A glutamine stood out on the largely hydrophobic, helical face of the target, a DUF732 domain-containing protein from Rhodococcus. The binder was a nanobody, numbered here sequentially, as is the target. All structures and effects came from comparing computed models, not from measurement.

Target: MAIVLGVMFLSACGSDDSAAPEATPTTTAAPTTTKKLTGDDLFVQELRNGGIFPTTSQVPLLTPLARQTCSALASTTLPDDQKFDKMVELSMILGAGKNIFDNQVTAEAYMKASIAAYCPQYLALIPA

Starting nanobody: QLQLQESGPGLVKPSETLSLTCTVSGGPVITWLYLWGWIRQPPGKGLEWIGHIFLGGSTKYNPSLENRVTISVDTSKNQFSLKLSSVTAADTAVYYCARVHIETKRIDHRGQGTLVTVSS

This is the structural model for those sequences.
């Protein structure tokens, strides 16, 4: 008897961010160009580099799972050379369920962005 | 540590809807490698899989129940739920919520169970 726990669609997602407060004036701020992007900002930049252009309202649909990338990669029982492909497969389910992306190329871009932003110690898992 | 706890009415009238909630603590209900499922055990019988939900939206149900069952997630409360409509005495059982790892297909955490009796 096979218990079918196959890949299935449809999702729910929730996330939020806060408005930045105003700063006051006239300090000649050094250009913030020395600030390395991290976290959600880097994630969005990497998505765009990979051809995914989420709206402001779409970003919170993608970030909760992306932030869990390290624990997911650490938890899977697959060999290292299969981990990325497995996560791309699951990413396709997420993207299609959110109606944001639905193909292999963009699912790969999502996982690359997730690793770069939240889990850079696993960058070596990305195939050349 | 991850814990699951069932809640809901223990008594449901025939033809009504059985509604249960599983509260998840110690980990998020929206997660990559796990399904969130409901199983039940009628008195004196074996365990029966009801269904599960993946990534907060993708569902699969036992074919014998699928026209009566809905499983859903409330992310804001970190909960998932079961609705089973048009119940009869045959739906009397201990109901468990569970987390299932998608790779092993085994339950790694389960609630303590809650008895639901269908009776007038």
């Amino acid at each position: 008897m096979a218990i079918v726990l196959g890949v299935m669609f449809l999702s729910a997602c929730g996330s939020d961010d806060s408005a930045a407060p105003e700063a006051t004036p006239t300090t000649t701020a050094a250009p913030t160009t020395t600030k390395k992007l991290t976290g959600d900002d880097l994630f969005v930049q990497e998505l765009r580099n990979g051809g995914i252009f989420p709206t402001t309202s779409q970003v919170p649909l993608l970030t909760p799972l992306a932030r869990q990338t390290c624990s997911a990669l650490a938890s899977t029982t697959l060999p290292d050379d299969q981990k990325f492909d497995k996560m791309v497969e699951l990413s396709m389910i997420l993207g299609a369920g959110k109606n944001i992306f639905d193909n292999q190329v963009t699912a790969e871009a999502y996982m690359k962005a997730s690793i770069a932003a939240y889990c850079p110690q696993y960058l070596a898992l990305i195939p050349a | 540590q991850l814990q699951l706890q069932e809640s809901g009415p223990g008594l449901v009238k025939p033809s009504e809807t059985l509604s249960l909630t599983c509260t998840v603590s110690g980990g998020p209900v929206i997660t990559w490698l796990y399904l969130w499922g409901w199983i039940r055990q009628p008195p004196g019988k074996g365990l029966e899989w009801i269904g599960h939900i993946f990534l907060g939206g993708s569902t699969k149900y036992n074919p014998s129940l699928e026209n009566r069952v809905t499983i859903s997630v409330d992310t804001s409360k970190n909960q998932f739920s079961l609705k089973l409509s048009s119940v009869t005495a045959a739906d009397t059982a201990v109901y468990y919520c569970a987390r299932v790892h998608i790779e092993t297909k085994r339950i790694d955490h389960r609630g303590q169970g809650t008895l639901v009796t269908v009776s007038s």

That glutamine, target Gln68, hydrogen-bonded to binder Thr31 and the backbone of binder Ile30 in CDR1. Each variant was built on the best design so far, called the baseline.

## Variant 1

Binder Gly56 in CDR2, which had no steady target contact, was mutated to Leu. Computationally, this variant bound less well than the baseline and was dropped. The pose shifted, and the leucine only grazed target Leu61, Leu94 and Lys98. The loop may have accommodated glycine more easily.

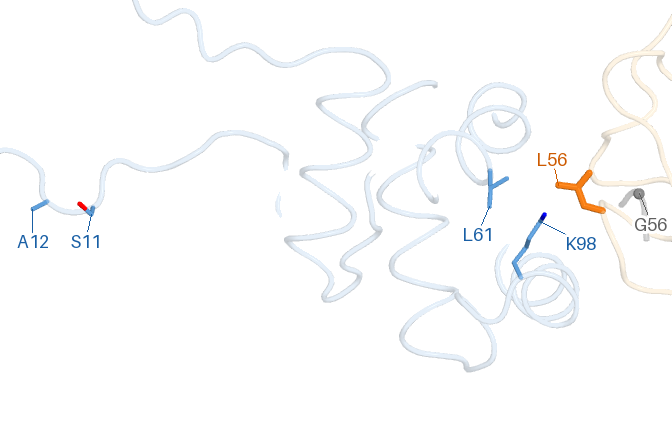
Gly56 to Leu, with the old residue gray, the new one orange, and target residues including Leu61 and Lys98 blue. Each close-up shows one of several predicted models, with close polar atoms joined by dashes; the description keeps to bonds found in a majority of the models.

## Variant 2

Neighboring Gly57, also without a steady contact, became Ser. The binder ended up with far better predicted binding and became the baseline. The pose shifted, Ser57 brushed target Gly97, and binder Trp32 lost target Met111. These contacts hardly explained the gain; serine may have restrained the loop.

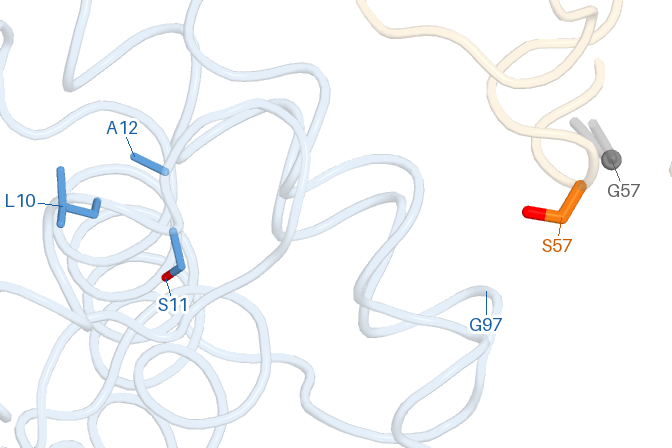
Gly57 to Ser, with target Leu10, Ser11, Ala12 and Gly97.

## Variant 3

Leu33 to Tyr in CDR1 was paired with Glu103 to Asn in CDR3. The leucine had rested against target Ala72, Ser75 and Thr76, while the glutamate hydrogen-bonded to target Thr76 and Thr77. The variant showed a large loss of predicted affinity and was discarded. No reliable pose emerged, and neither mutation could be blamed alone.

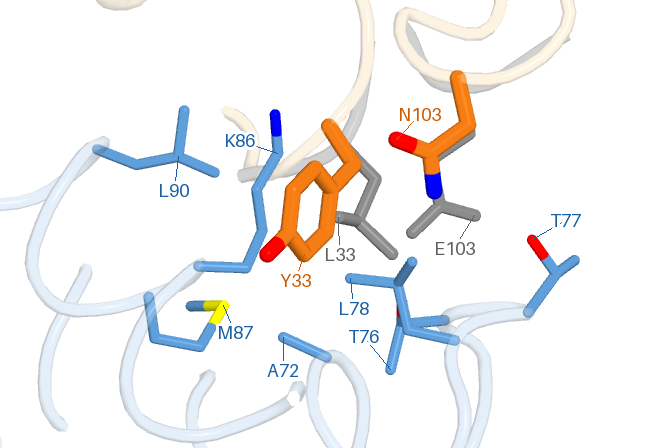
Leu33 to Tyr and Glu103 to Asn, overlaid on the earlier pose near target Ala72, Thr76 and Thr77.

## Variant 4

Phe54 in CDR2, which lay against target Leu90 and Ile93, became Leu. The mutation boosted predicted affinity and was kept. Leu54 touched those residues only lightly, but binder Trp32 regained target Met111 and binder Leu55 reached target Leu90, while some packing elsewhere was lost. Removing the ring perhaps let its neighbors settle better.

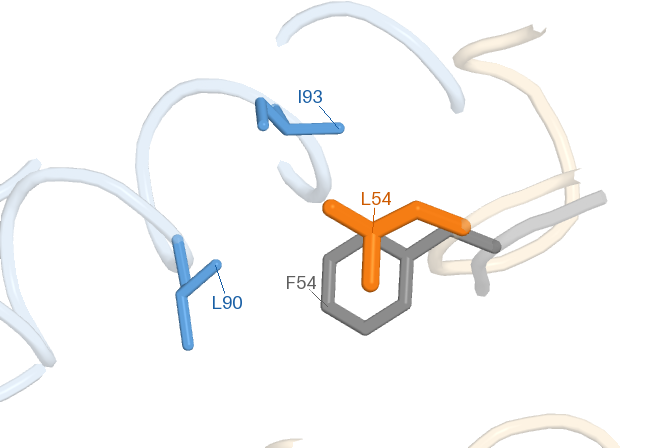
Phe54 to Leu, with target Leu90 and Ile93.

## Variant 5

Ser58 in CDR2, in glancing contact with target Ile93, became Gly. Computationally, this binder compared very unfavorably with the baseline, which stood. It could not be placed with confidence. So light a contact seemed insufficient to explain the loss, suggesting a cost from added backbone flexibility.

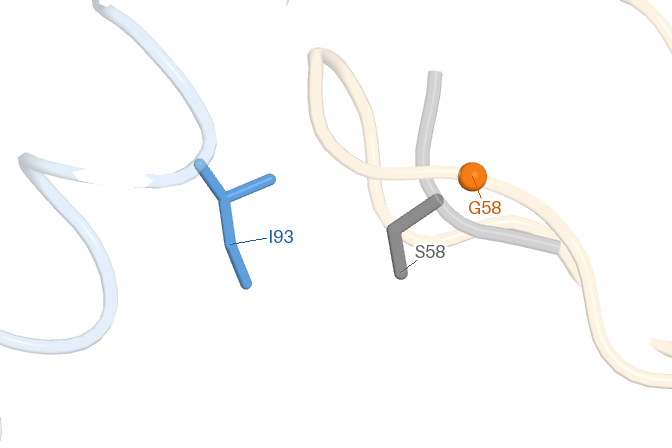
Ser58 to Gly, overlaid on the earlier pose beside target Ile93.

## Variant 6

Thr31 to Val came with Leu55 to Tyr. The threonine had hydrogen-bonded to target Gln68, and the leucine had covered target Leu65, Leu90 and Ile93. Modelled binding ended up worse, and the pair was dropped. Tyr55 added target Leu94 and a backbone hydrogen bond to target Lys98, but Val31 lacked the hydroxyl for the glutamine. That loss may have outweighed the additions, although the mutations were not separated.

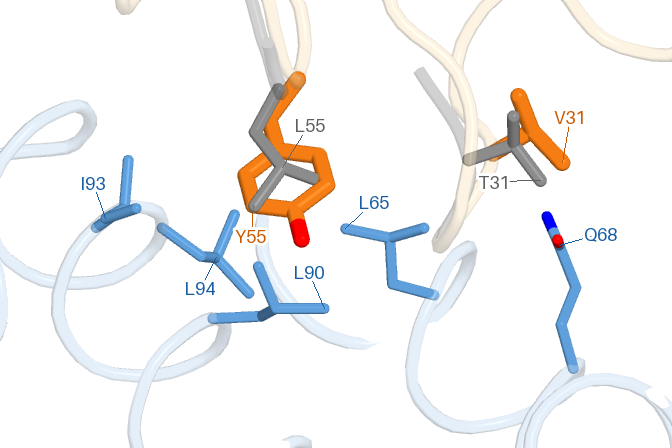
Thr31 to Val and Leu55 to Tyr, with target Leu65, Gln68, Leu90, Ile93 and Leu94.

## Variant 7

Trp32 in CDR1 was mutated to Asn. Its indole had hydrogen-bonded to the backbone of target Leu65 and nestled among target Leu65, Gln68, Ala72, Met87, Leu90, Ser91, Tyr110 and Met111. The result was a large predicted affinity loss, with no dependable pose, so tryptophan stayed. Asparagine was probably too small and polar for this pocket.

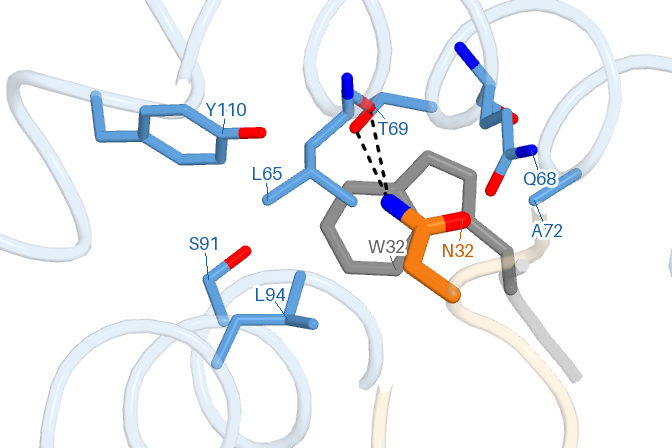
Trp32 to Asn, with target residues including Leu65, Gln68 and Tyr110.

## Variant 8

Trp32 to Tyr, in the same pocket, was combined with Ser58 to Asn, beside target Ile93. The mutations severely compromised predicted affinity and were discarded. Tyr32 hydrogen-bonded to target Tyr110 and Gln68 but lost target Leu65, Ala72 and Met111, while Asn58 leaned on target Ile93. A poorer pocket fit was plausible, though the asparagine could have contributed.

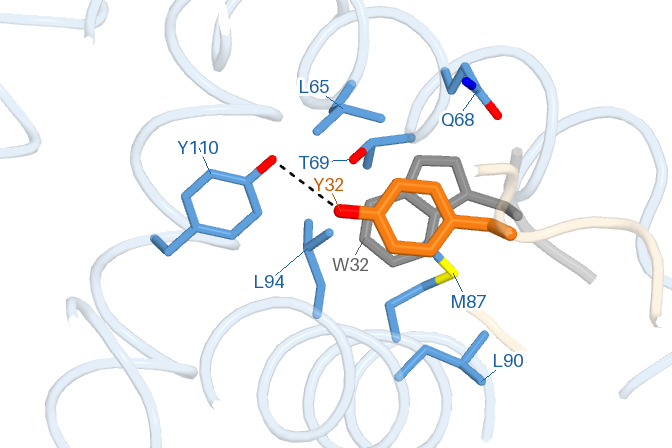
Trp32 to Tyr, with target residues including Gln68, Met87 and Tyr110.

## Variant 9

Leu33 to Trp was paired with Ser58 to Leu. The old leucine had contacted target Ala72 and Thr76, and the serine had skimmed target Ile93. Computationally, the variant bound better than the baseline and replaced it.

Trp33 hydrogen-bonded to the backbone of target Ala72 and extended its packing to target Leu78, Lys86, Met87 and Leu90. Leu58 settled against target Ile93, and binder Glu103 traded target Thr76 for a salt bridge with target Lys86. Both mutations probably buried more hydrophobic surface, so neither earned sole credit.

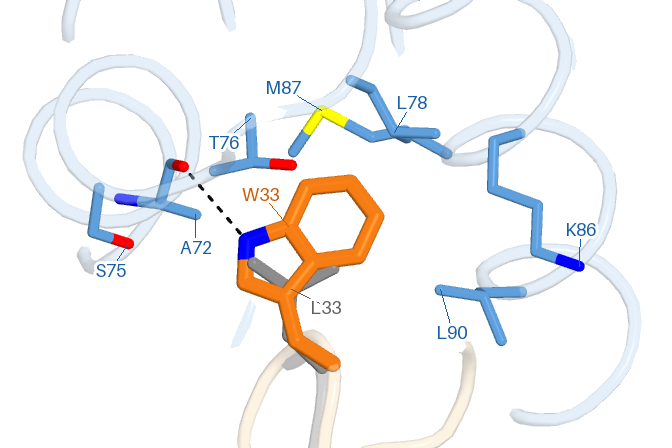
Leu33 to Trp, with target residues including Ala72, Leu78, Lys86 and Met87.

## Variant 10

Trp32, still filling its pocket and bonded to the backbone of target Leu65, became Phe. Predicted binding ended up far worse, and the baseline held. Phe32 retained only target Ala72, Met87 and Leu90, and the salt bridge disappeared. An aromatic ring apparently could not substitute for the indole's reach and hydrogen-bond donor.

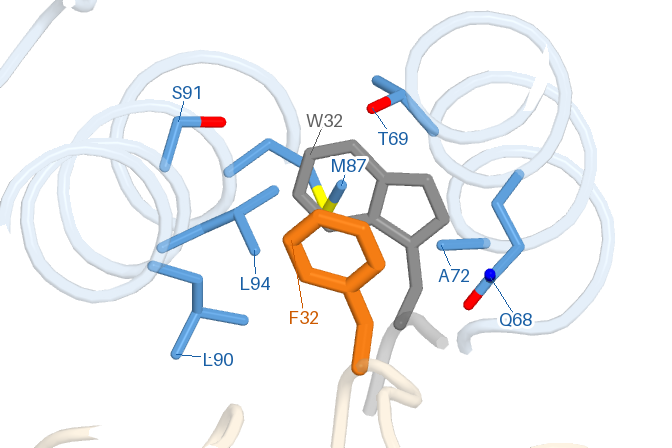
Trp32 to Phe, with target residues including Ala72, Met87 and Leu90.

## Variant 11

Trp33, which spanned the target patch around Ala72, Leu78 and Met87, became Ile. This variant suffered a large predicted affinity loss and was dropped. The pose shifted, Ile33 packed only against target Ser75, and the salt bridge broke. A short, branched side chain probably could not cover the patch.

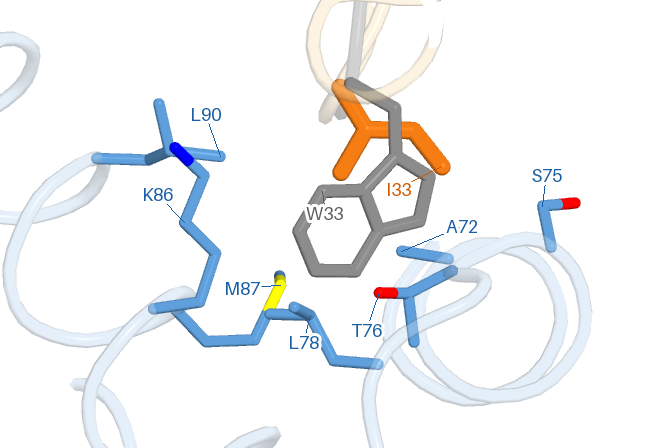
Trp33 to Ile, with target residues including Ala72, Ser75 and Leu78.

## Variant 12

Trp33 to Leu, on that same patch, accompanied Ile102 to Tyr in CDR3, where the isoleucine had touched target Leu90. The mutations sharply reduced predicted affinity and were not kept. Tyr102 preserved that contact, but Leu33 reached only target Ala72 and Thr76, and binder Glu103 exchanged its salt bridge for hydrogen bonds. Losing the indole likely mattered; the tyrosine's share remained unknown.

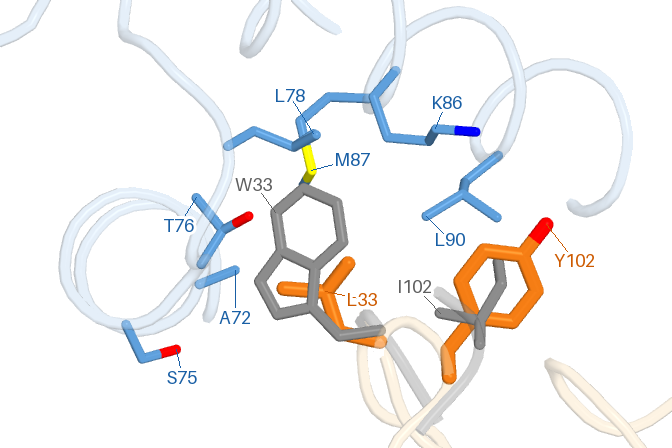
Trp33 to Leu and Ile102 to Tyr, with target residues including Ala72, Lys86 and Leu90.

## Variant 13

Leu58, resting on target Ile93, became Met. Computationally, the variant bound comparably to the baseline, which was retained. Methionine made the same contact, suggesting that either hydrophobic chain could serve.

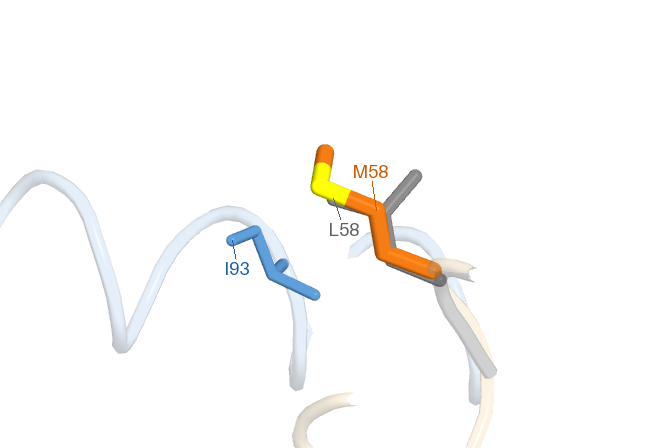
Leu58 to Met, with target Ile93.

## Variant 14

Trp33 to Leu was combined with Ser57 to Ala. The tryptophan had covered the patch around target Leu78, and the serine had grazed target Ile93 and Gly97. The binder ended up with weaker predicted binding and was set aside. Ala57 kept those light contacts, whereas Leu33 again covered less and the salt bridge was lost. This pointed to position 33 without isolating it.

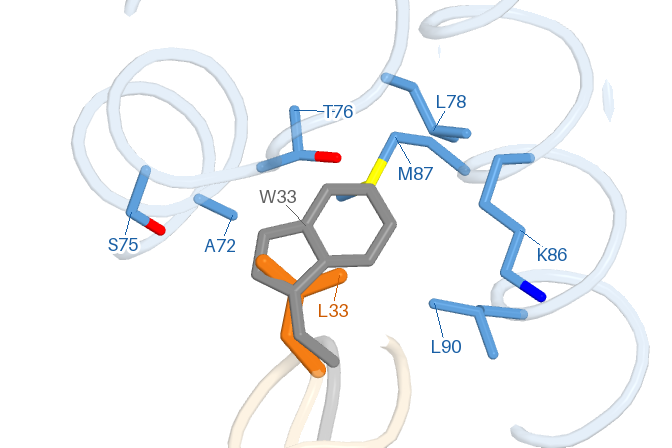
Trp33 to Leu, with target residues including Ala72, Thr76 and Lys86.

## Variant 15

Leu55 to Val came with Ser57 to Pro. The leucine had lain across target Leu65, Leu90 and Ile93, with the serine brushing target Ile93 and Gly97. The variant gave a large predicted affinity loss and was dropped. Val55 only skimmed target Ile93 and Leu94, and Pro57 made no lasting contact. Valine may have been too short, or proline may have distorted the loop.

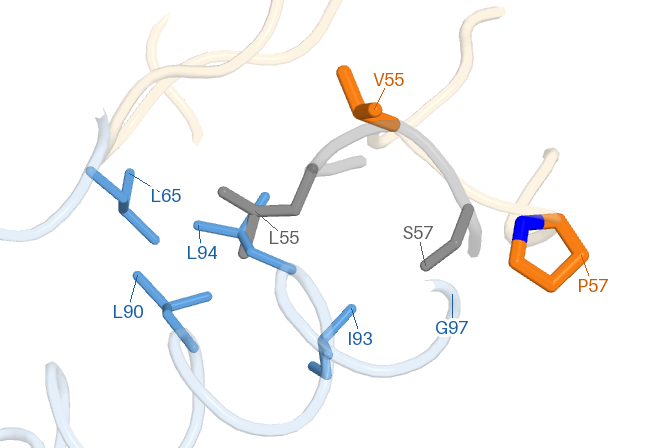
Leu55 to Val and Ser57 to Pro, with target residues including Leu65, Ile93 and Gly97.

## The final baseline

Variant 9 was the best design, predicted to bind far better than the start. It carried Leu33 to Trp, Phe54 to Leu, Gly57 to Ser and Ser58 to Leu.

Final nanobody: QLQLQESGPGLVKPSETLSLTCTVSGGPVITWWYLWGWIRQPPGKGLEWIGHILLGSLTKYNPSLENRVTISVDTSKNQFSLKLSSVTAADTAVYYCARVHIETKRIDHRGQGTLVTVSS

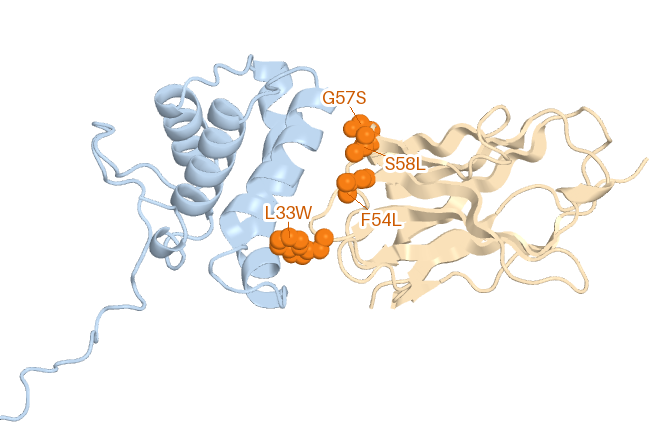
The final complex, with the target pale blue, the binder pale orange, and side chains differing from the start as orange spheres.

## What the predictions favored

The predictions favored adjacent CDR1 tryptophans, each combining broad packing with a hydrogen bond to the target backbone. Binder Trp32 filled the pocket lined by target Leu65, Met87 and Met111, while binder Trp33 reached from target Ala72 toward Leu78 and Lys86. Every variant that replaced either with something smaller fared worse.

In CDR2, the models preferred aliphatic side chains around target Ile93: Leu over Phe at binder position 54, Leu or Met at 58, and Leu at 55, though its replacements were tested only in pairs. They also favored Gly over Leu at 56 and Ser at 57, with glycine best avoided at 57 and 58.

At the edges, the best model kept binder Thr31 bonded to target Gln68, binder Ile102 against target Leu90, and binder Glu103 paired with target Lys86. None was mutated alone, so the predictions only tentatively favored a hydroxyl, an aliphatic chain and a negative charge at those positions.